# Antibody Fv variants against an Acaryochloris glyoxalase-family protein

Target, a glyoxalase/bleomycin resistance protein/dioxygenase from Acaryochloris (possibly one domain of it): MTSTPKESMAQNQFSGLSPILNVSSIPTSIDYYVNVLGFQKDWDWGDPPTFASVSRDDVCIFLCQGAQGQPGTWISIFVADVDALFIDYKAKGAKIRQAPTNFSWGMREMNIEDPDGHRLRVGSATNEPSDGVPLCED

Starting antibody Fv, heavy and light variable domains: VH: EVKLVESGGGLVKPGGSLKLSCTASGIFMGLFVLSWVRQIPEKRLEWVASIQAFLENYYPDSVKGRFTISRDNVRNILYLQMSSLRSEDTALYYCARGTNFQYWGQGTLVTVSS VL: DIVMTQAAFSNPVTLGTSASISCRSTKSVVDELGINNLYWYLQKPGQSPQLLIYQLSYRASGVPDRFSSSGSGTDFTLRISRVEAEDVGVYYCAQNRDDIRTFGGGTKLEIK

Predicted starting complex, target first:
């Protein structure tokens, strides 16, 4: 007993996500994500480049020159130890909008800004009570 | 958890051909750079091919023109087609995921011998 | 191609002491973007290689902080503080400048 449409629906499991960030300069963004945020440059496309990929562990981010989104996009990233990462990012000159803070939804998060105003909410799970500080939106 | 499993190795005569496969459980491989790396019997590691979504595949001169990396995105399978095999191609062949080779399979042995 | 050179053996070390493994390249591994395209891998006996260090100084996830790496554009050192029995294996440096990857010959770490 076979049903091609049902098998196709069962095979439609979502298996990944890669945000595409609108950036003003591919080389500038690669420099920041690689040298400040510890991502690996995977590839770029075009001469001069207009599209690129950076990744760290299972997180992959695409960068697109002036298109496929708007500046100031927010993404959320889960890490094992946000406090250890904060120490490293601060030492490397990351633009930190909010230091690691306990929030009421069970996460300890920091807020990082990239050269185009994109925000990375980087967090680890916590059982500690909220610090009573609002999320930094600007 | 990422798991990579190679298959298709075996004994082949010089001048012969062999096609290796690598499967990954639970992930879409197309977001990542995928590579083949071989380990020559005296423990040397040698990169032999890489593939990514939008760019030409990469090969070192030692295998260029003889080896072809490809993938089946529907089945989530990475391939290495090897042709014009030589005795110096004898090695354990690993697949690897990521530009930094963060994840490796256990390898499949290819032996090229008369 | 950029040739990576390592000695085949390190000096044997006593457990709990520090070890250093050297690697040299024939050309700078630093690209136009200032990225250090240097990597370290460990292959424990009977296992596949595992990533230790990427882009000269970043530890891969799960790698303890007793592993560190430093260097210039052509001379590199992996340091292991407080060597443990599980650190036995062959350490490879590698480079990925210009999309052509090459590995060093590997350095075997031995415990006294």
């Amino acid at each position: 007993m076979t049903s091609t449409p049902k098998e196709s629906m069962a095979q439609n499991q979502f298996s990944g996500l890669s945000p595409i960030l609108n950036v003003s300069s591919i080389p500038t963004s690669i420099d920041y994500y690689v040298n400040v945020l510890g991502f690996q440059k995977d590839w770029d496309w075009g001469d001069p480049p207009t599209f690129a990929s950076v990744s760290r562990d299972d997180v992959c981010i695409f960068l697109c020159q002036g298109a496929q989104g708007q500046p100031g996009t927010w993404i959320s990233i889960f890490v094992a130890d946000v406090d250890a990462l904060f120490i490293d990012y601060k030492a490397k000159g990351a633009k930190i909008r909010q230091a690691p803070t306990n929030f009421s939804w069970g996460m300890r998060e920091m807020n990082i800004e990239d050269p185009d105003g994109h925000r990375l909410r980087v967090g680890s799970a916590t059982n500690e009570p909220s610090d009573g500080v609002p999320l930094c939106e600007d | 958890e990422v798991k990579l499993v190679e298959s298709g190795g075996g004994l082949v005569k010089p001048g012969g051909s062999l096609k290796l496969s690598c499967t990954a459980s639970g992930i879409f491989m197309g977001l990542f750079v995928l590579s083949w790396v071989r380990q020559i019997p005296e423990k040397r590691l040698e990169w032999v091919a890489s593939i990514q979504a939008f760019l030409e595949n990469y090969y070192p001169d030692s295998v260029k023109g003889r080896f072809t990396i490809s993938r089946d995105n529907v089945r989530n399978i990475l391939y290495l087609q090897m042709s014009s095999l030589r005795s110096e191609d004898t090695a354990l062949y690993y697949c690897a995921r990521g530009t930094n080779f963060q994840y490796w399979g256990q390898g499949t042995l290819v032996t090229v011998s008369s | 191609d950029i040739v990576m050179t390592q000695a085949a053996f390190s000096n044997p070390v006593t457990l709990g002491t520090s070890a250093s493994i050297s690697c040299r390249s024939t050309k700078s591994v630093v690209d136009e973007l200032g990225i250090n395209n240097l990597y370290w891998y460990l292959q424990k006996p009977g296992q596949s290689p595992q990533l230790l260090i990427y882009q000269l100084s970043y530890r891969a996830s799960g790698v303890p902080d007793r592993f560190s790496s430093s260097g210039s554009g052509t001379d590199f050192t992996l340091r292991i503080s407080r060597v443990e029995a599980e650190d036995v294996g062959v350490y490879y440096c590698a480079q990925n400048r210009d999309d052509i990857r090459t590995f060093g010959g590997g350095t075997k770490l031995e415990i006294k």

Structures and binding effects alike came from calculation, not from the bench, so whether any of these designs really binds is unknown. Residues are numbered sequentially along each chain shown, not by an antibody numbering scheme.

## The site on the target

The antibody covered a mixed surface. Its centre was the strand Q40 to W45, which carries polar, charged and aromatic side chains: Q40, K41, D42, W43, D44 and W45. On one side lay a helix with the greasy residues P27, I30 and V34. Around these sat the loop at S15 to S18, the turn at G38 and F39, the acidic pair D57 and D58, and the strand residue F62.

In the starting model the light chain covered the helix, the G38 turn and Q40. Heavy CDR-H2 lay over W43 and W45, and heavy CDR-H3 reached D42, D57 and D58. Heavy R97 formed a salt bridge with target D58.

## Light CDR-L1 and heavy CDR-H3 along the central strand

The first variant carried I to H at position 35 of the light chain. I35, in CDR-L1, rested against target V34 and the side chain of K41. The variant was predicted to bind more weakly, so I35 stayed. The model could not place H35 reliably. A likely reason is that histidine is more polar than isoleucine and suits a greasy contact less well.

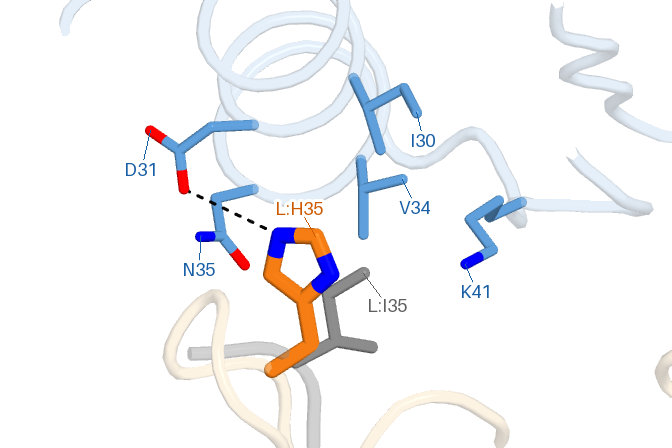
Light I35 (gray) and its replacement H35 (orange), with target I30, D31, V34, N35 and K41 in blue. In every panel, a dashed line is a polar contact in that particular model; a bond that most other predictions lack is treated as absent in the text.

The second variant had Y to V at light position 39, also in CDR-L1. Y39 both packed against target Q40 and hydrogen-bonded to it. The variant was predicted to bind about as tightly as the best design so far, which was kept. V39 held no lasting contact with the target. Small shifts in the heavy chain, including new packing of V33 on D42 and A53 on W43, may have made up for the loss.

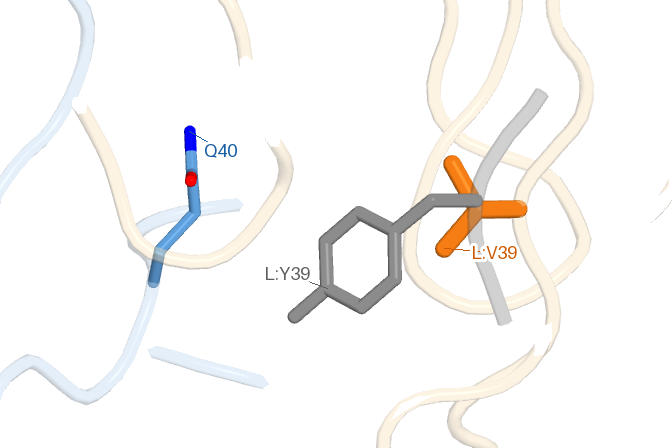
Light Y39 and V39, with target Q40.

The third variant changed T to N at heavy position 99, in CDR-H3. T99 packed on target Q40 and D42 and hydrogen-bonded to D42. The new variant was predicted to bind more tightly and became the best design so far. N99 kept the packing and hydrogen-bonded to the backbone of both K41 and D42. The amide of asparagine has more hydrogen-bonding capacity than a single hydroxyl, which probably helped along this polar stretch.

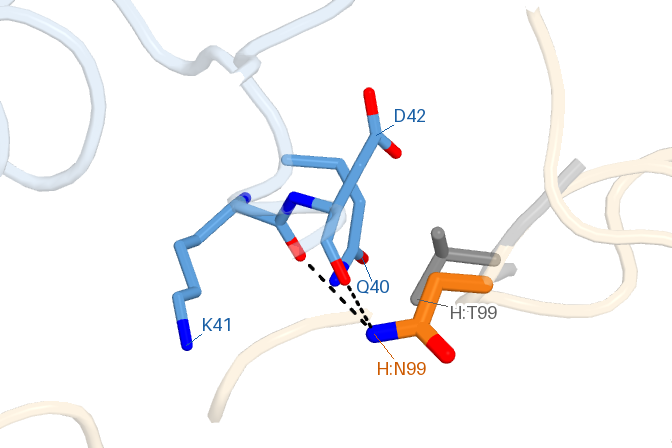
Heavy T99 and N99, with target Q40, K41 and D42.

## The heavy-chain loops and the light framework

The next variant paired two heavy-chain mutations, Q to E at position 52 and Y to N at position 103. Q52, in CDR-H2, packed on target W43, while Y103, in CDR-H3, had only a loose association with D57 and D58. Together they were predicted to bind much more weakly, and neither was kept. Neither new side chain could be placed with confidence. E52 would bring negative charge to a strand that already holds D42 and D44, a plausible problem, but the pair does not show which mutation did the harm.

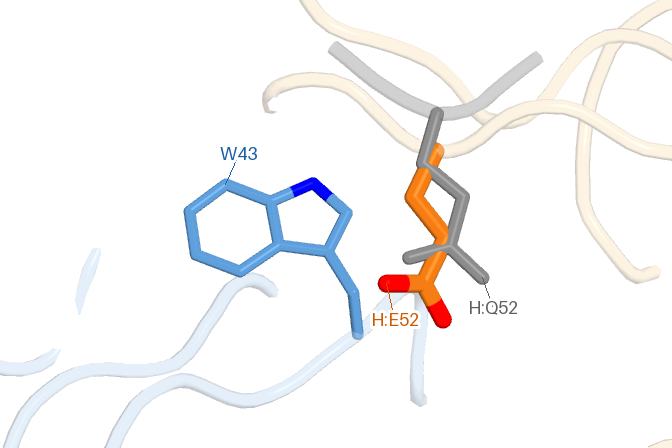
Heavy Q52 and E52, with target W43.

Another pair joined F to L at heavy position 28 with Y to R at light position 54. F28, in CDR-H1, packed on target S15, and the two backbones shared a hydrogen bond. Y54, a framework residue, packed on G38 and hydrogen-bonded to its backbone. This variant too was predicted to bind much more weakly, and both mutations were dropped. The model gave no dependable position for L28 or R54. Arginine might be unwelcome near target R56, which has the same charge, but the two effects cannot be separated.

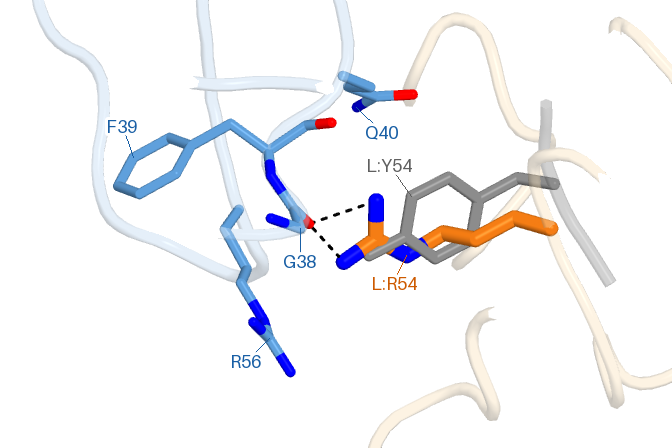
Light Y54 and R54, with target G38, F39, Q40 and R56.

F to L at heavy position 28 came up again, this time with F to V at heavy position 32. F28 had the S15 contacts just described, and F32, also in CDR-H1, packed on target D58. The double variant was predicted to bind far less tightly than the best design so far, which was left unchanged. Neither replacement settled into a trustworthy position. Both mutations trade an aromatic ring for a smaller aliphatic side chain, so lost contact area is a reasonable guess, with the blame unassigned.

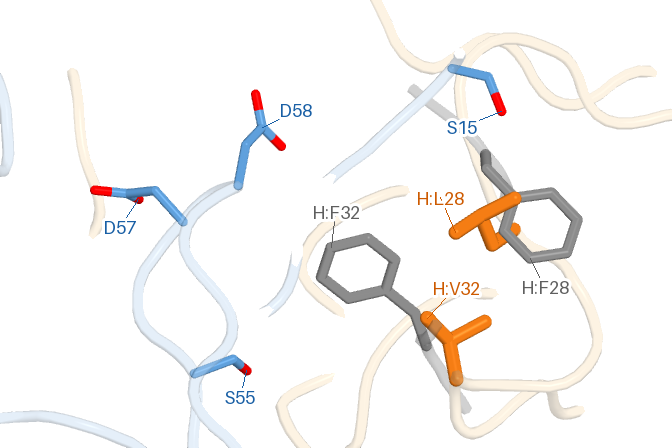
Heavy F28 and F32 with their replacements L28 and V32, and target S15, S55, D57 and D58.

## Heavy CDR-H3, the light-chain loops and heavy CDR-H1

At heavy position 100, in CDR-H3, N was changed to G. N100 packed on target Q40. The variant was predicted to bind more weakly, and N100 stayed. G100 formed a hydrogen bond to Q40 through its own backbone, but neighbouring N99 lost its packing on Q40. Glycine has no side chain to pack and makes a loop more flexible, which may account for the result.

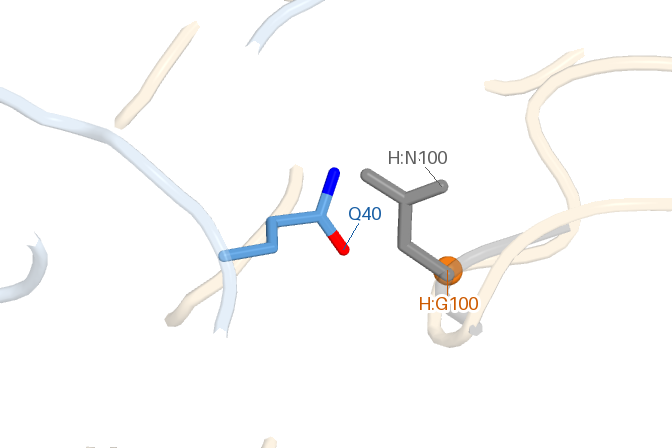
Heavy N100 and G100, with target Q40.

Two light-chain mutations were then combined: L to F at position 33, in CDR-L1, and Y to T at position 58, in CDR-L2. L33 packed on target P27 and I30. Y58 hydrogen-bonded to the backbone of V34 and N35 and packed on N35, G38 and K92. The variant was predicted to bind more tightly, and both mutations were carried forward. F33 still covered P27 and I30 and now also reached K41, D44 and P49, whereas T58 kept only its packing on G38. The larger aromatic ring at position 33 is the likelier source of the gain, though the two were never tested apart. One drawback was that light E32 now sat close to D44, which has the same charge.

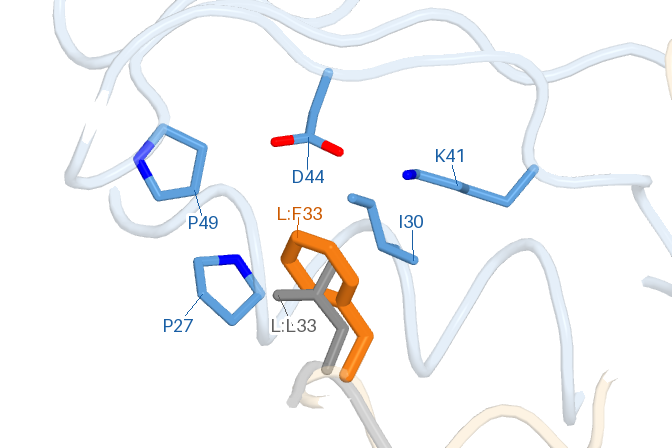
Light L33 and F33, with target P27, I30, K41, D44 and P49.

Heavy position 28 was next changed from F to T. In the best design so far, F28 packed on target S15. The variant was predicted to bind more tightly, and T28 was carried forward. T28 hydrogen-bonded to the backbone of S15, and heavy L31 gained packing on S18. A small polar side chain probably suits this exposed, polar loop better than a large greasy ring.

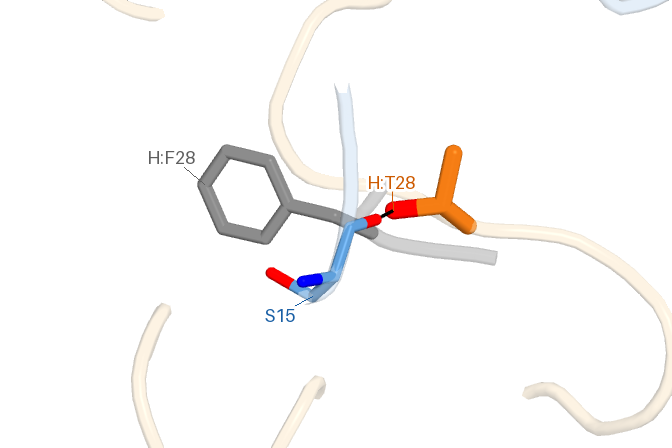
Heavy F28 and T28, with target S15 and the old binder laid onto the new pose.

## Heavy CDR-H2 and CDR-H3 and light CDR-L1

Heavy N57, in CDR-H2, had no lasting contact with the target when it was changed to K. Even so, the variant was predicted to bind much more weakly, and N57 stayed. K57 made no lasting contact either. Elsewhere, L31 lost S18, F32 lost D58 and Q52 lost W43, while A53, F54 and N100 picked up other contacts. The contacts at position 57 itself do not explain the size of the drop.

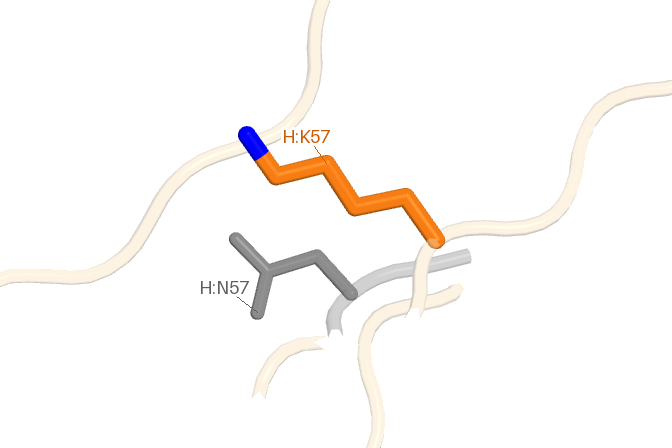
Heavy N57 and K57, with no target residue close enough to be drawn.

Heavy G98, in CDR-H3, likewise lacked a steady target contact, and here G was changed to N. The prediction was for binding about as tight as before, so G98 was retained. N98 did hydrogen-bond to the backbone of target D57. That bond may have been offset by the cost of holding a larger side chain in place.

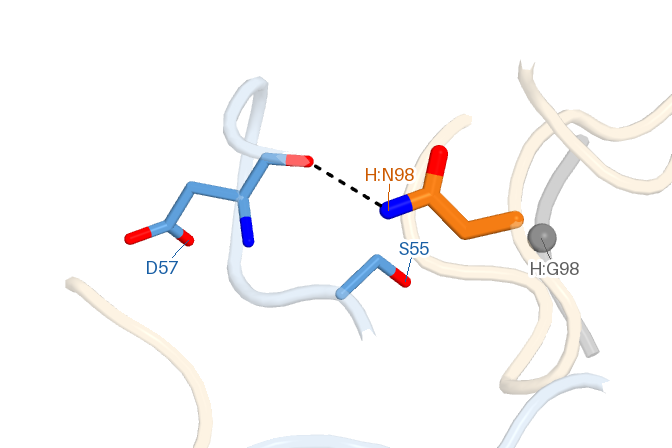
Heavy G98 and N98, with target S55 and D57.

Light position 39 was tried a second time, now with Y to L. Y39 still packed on and hydrogen-bonded to target Q40. The variant was predicted to bind much more weakly, and Y39 stayed. L39 could not be placed reliably. Leucine cannot replace the hydrogen bond, but neither could valine, which had been almost neutral in an earlier background, so the contacts do not explain the difference.

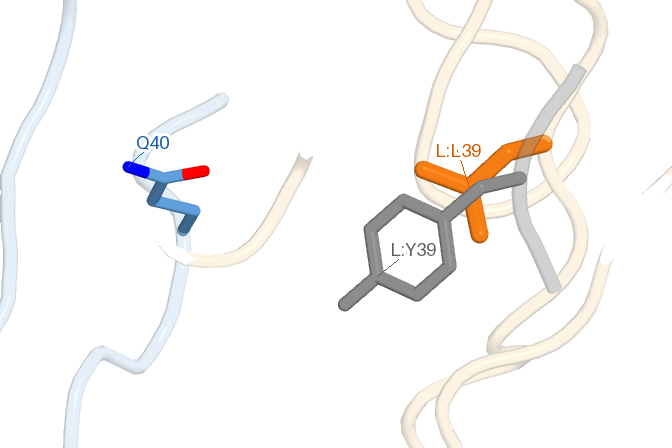
Light Y39 and L39, with target Q40.

A further pair changed N to S at heavy position 99 and I to Y at light position 35. N99 packed on Q40 and D42 and hydrogen-bonded to the backbone of K41 and D42; I35 packed on V34 and K41. Together the mutations were predicted to bind more weakly, and neither was kept. S99 retained contact only with D42. Y35 packed on I30 and K41 and hydrogen-bonded to the backbone of P27, while light Q55 lost two hydrogen bonds. The shorter reach of serine may have contributed, but the pair leaves each share unknown.

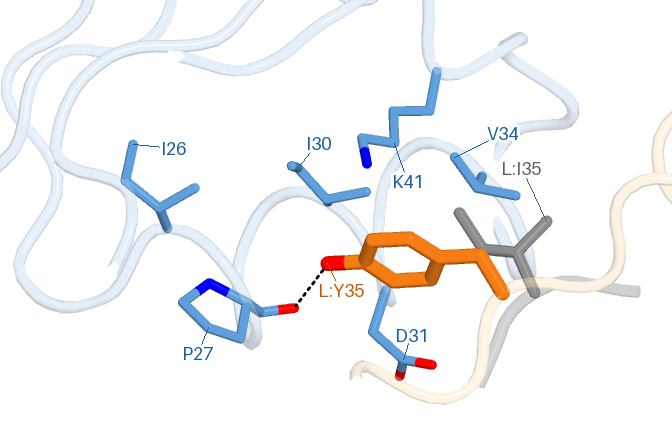
Light I35 and Y35, with target I26, P27, I30, D31, V34 and K41.

## Heavy CDR-H1 and CDR-H3, then heavy CDR-H2 with light CDR-L1

Heavy position 28 was changed once more, from T to I. T28 hydrogen-bonded to the backbone of target S15. The variant was predicted to bind more weakly, and T28 stayed. I28 packed on S15 and G16, but L31 lost its contact with S18. Isoleucine has a similar shape to threonine but no hydroxyl, so the missing hydrogen bond is a likely cause.

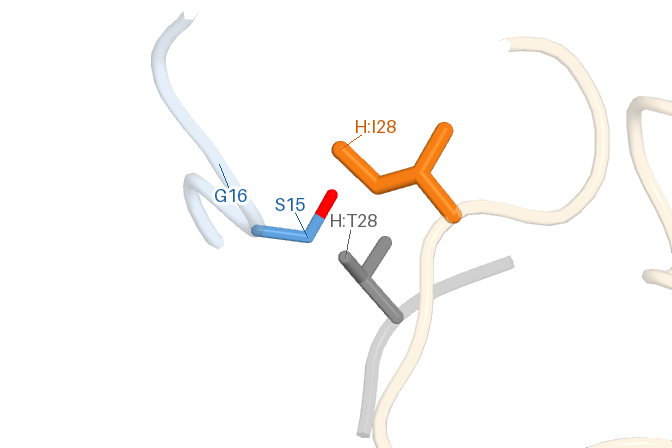
Heavy T28 and I28, with target S15 and G16.

At heavy position 99, N was changed to R. N99 had the same contacts with Q40, K41 and D42 as before. The variant was predicted to bind much more weakly, so N99 was kept. R99 packed on K41 and D42, which put its positive charge close to that of K41. Repulsion between the two is a probable reason.

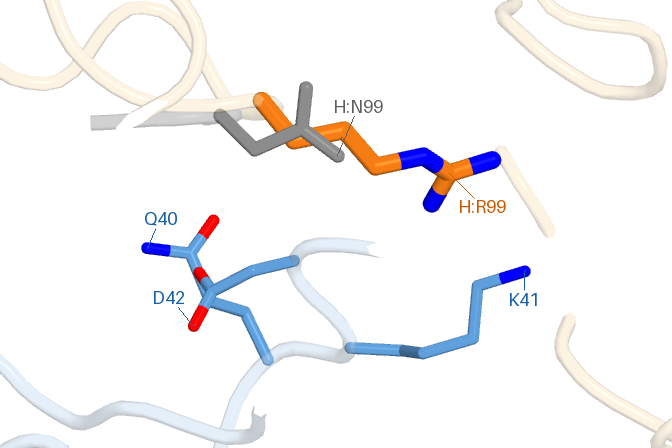
Heavy N99 and R99, with target Q40, K41 and D42.

The last variant combined F to L at heavy position 54 with I to Y at light position 35. F54, in CDR-H2, packed on target W43 and F62; I35 packed on V34 and K41. The pair was predicted to bind much more weakly, and the best design so far stood. L54 kept W43 but exchanged F62 for F51. Y35 touched the same residues as I35, yet light Q55 lost its hydrogen bonds to Q40 and to the backbone of F39 and K41. Losing an aromatic ring beside W43 may have hurt, but the effect of each mutation is unresolved.

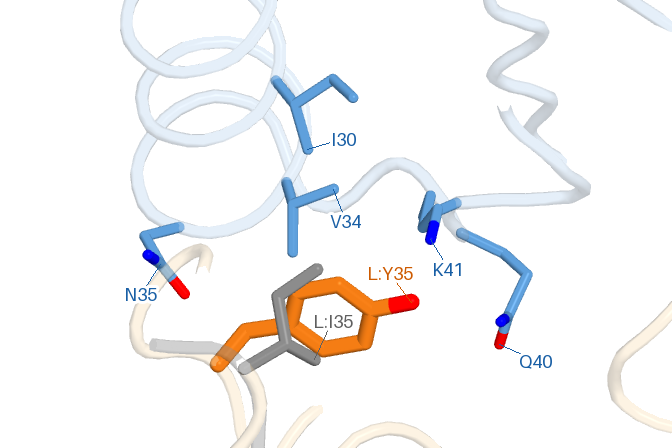
Light I35 and Y35, with target I30, V34, N35, Q40 and K41.

## The final design

The best design overall carried four mutations from the start: F28T and T99N in the heavy chain, and L33F and Y58T in the light chain. It was predicted to bind far more tightly than the starting antibody.

Final antibody Fv, heavy and light variable domains: VH: EVKLVESGGGLVKPGGSLKLSCTASGITMGLFVLSWVRQIPEKRLEWVASIQAFLENYYPDSVKGRFTISRDNVRNILYLQMSSLRSEDTALYYCARGNNFQYWGQGTLVTVSS VL: DIVMTQAAFSNPVTLGTSASISCRSTKSVVDEFGINNLYWYLQKPGQSPQLLIYQLSTRASGVPDRFSSSGSGTDFTLRISRVEAEDVGVYYCAQNRDDIRTFGGGTKLEIK

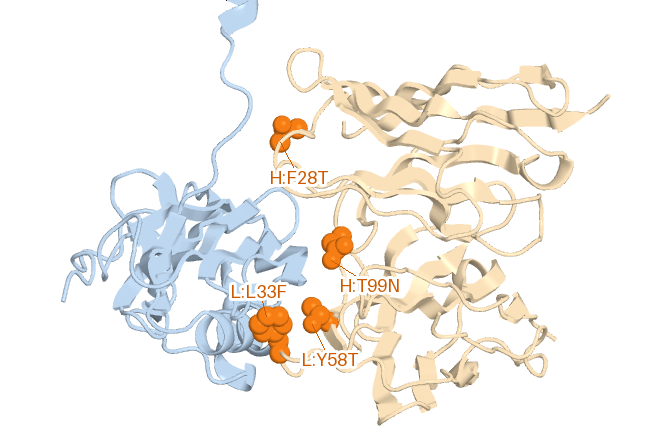
The whole final complex, with the target in pale blue, the binder in pale orange and the side chains that differ from the start as orange spheres.

## What this target wants from a binder

Over the Q40 to D42 strand, the predictions favor asparagine at heavy 99. It was preferred to threonine, and arginine fared much worse beside K41; serine was tested only alongside another mutation. Heavy 100 is better as asparagine than as glycine. Heavy 98 accepts glycine or asparagine about equally.

Near the S15 loop, heavy 28 needs a small side chain that can hydrogen-bond. Threonine was favored over both phenylalanine and isoleucine, while leucine failed only in pairs.

On the helix side, the predictions favor a large aromatic at light 33, with the caution that it arrived together with threonine at light 58. Light 35 is best left as isoleucine: histidine was weaker, and tyrosine appeared only in two weaker pairs. Tyrosine is the safest choice at light 39, where valine was once neutral but leucine was costly.

Heavy Q52, F54 and L55 cover the tryptophans W43 and W45, and F32 and R97 meet D58. Mutations at 52, 54 and 32 were tried only in losing pairs, and L55 and R97 were never changed, so keeping all five is prudent rather than proven. What to avoid is added positive charge near K41, and lysine at heavy 57, even though that residue does not touch the target.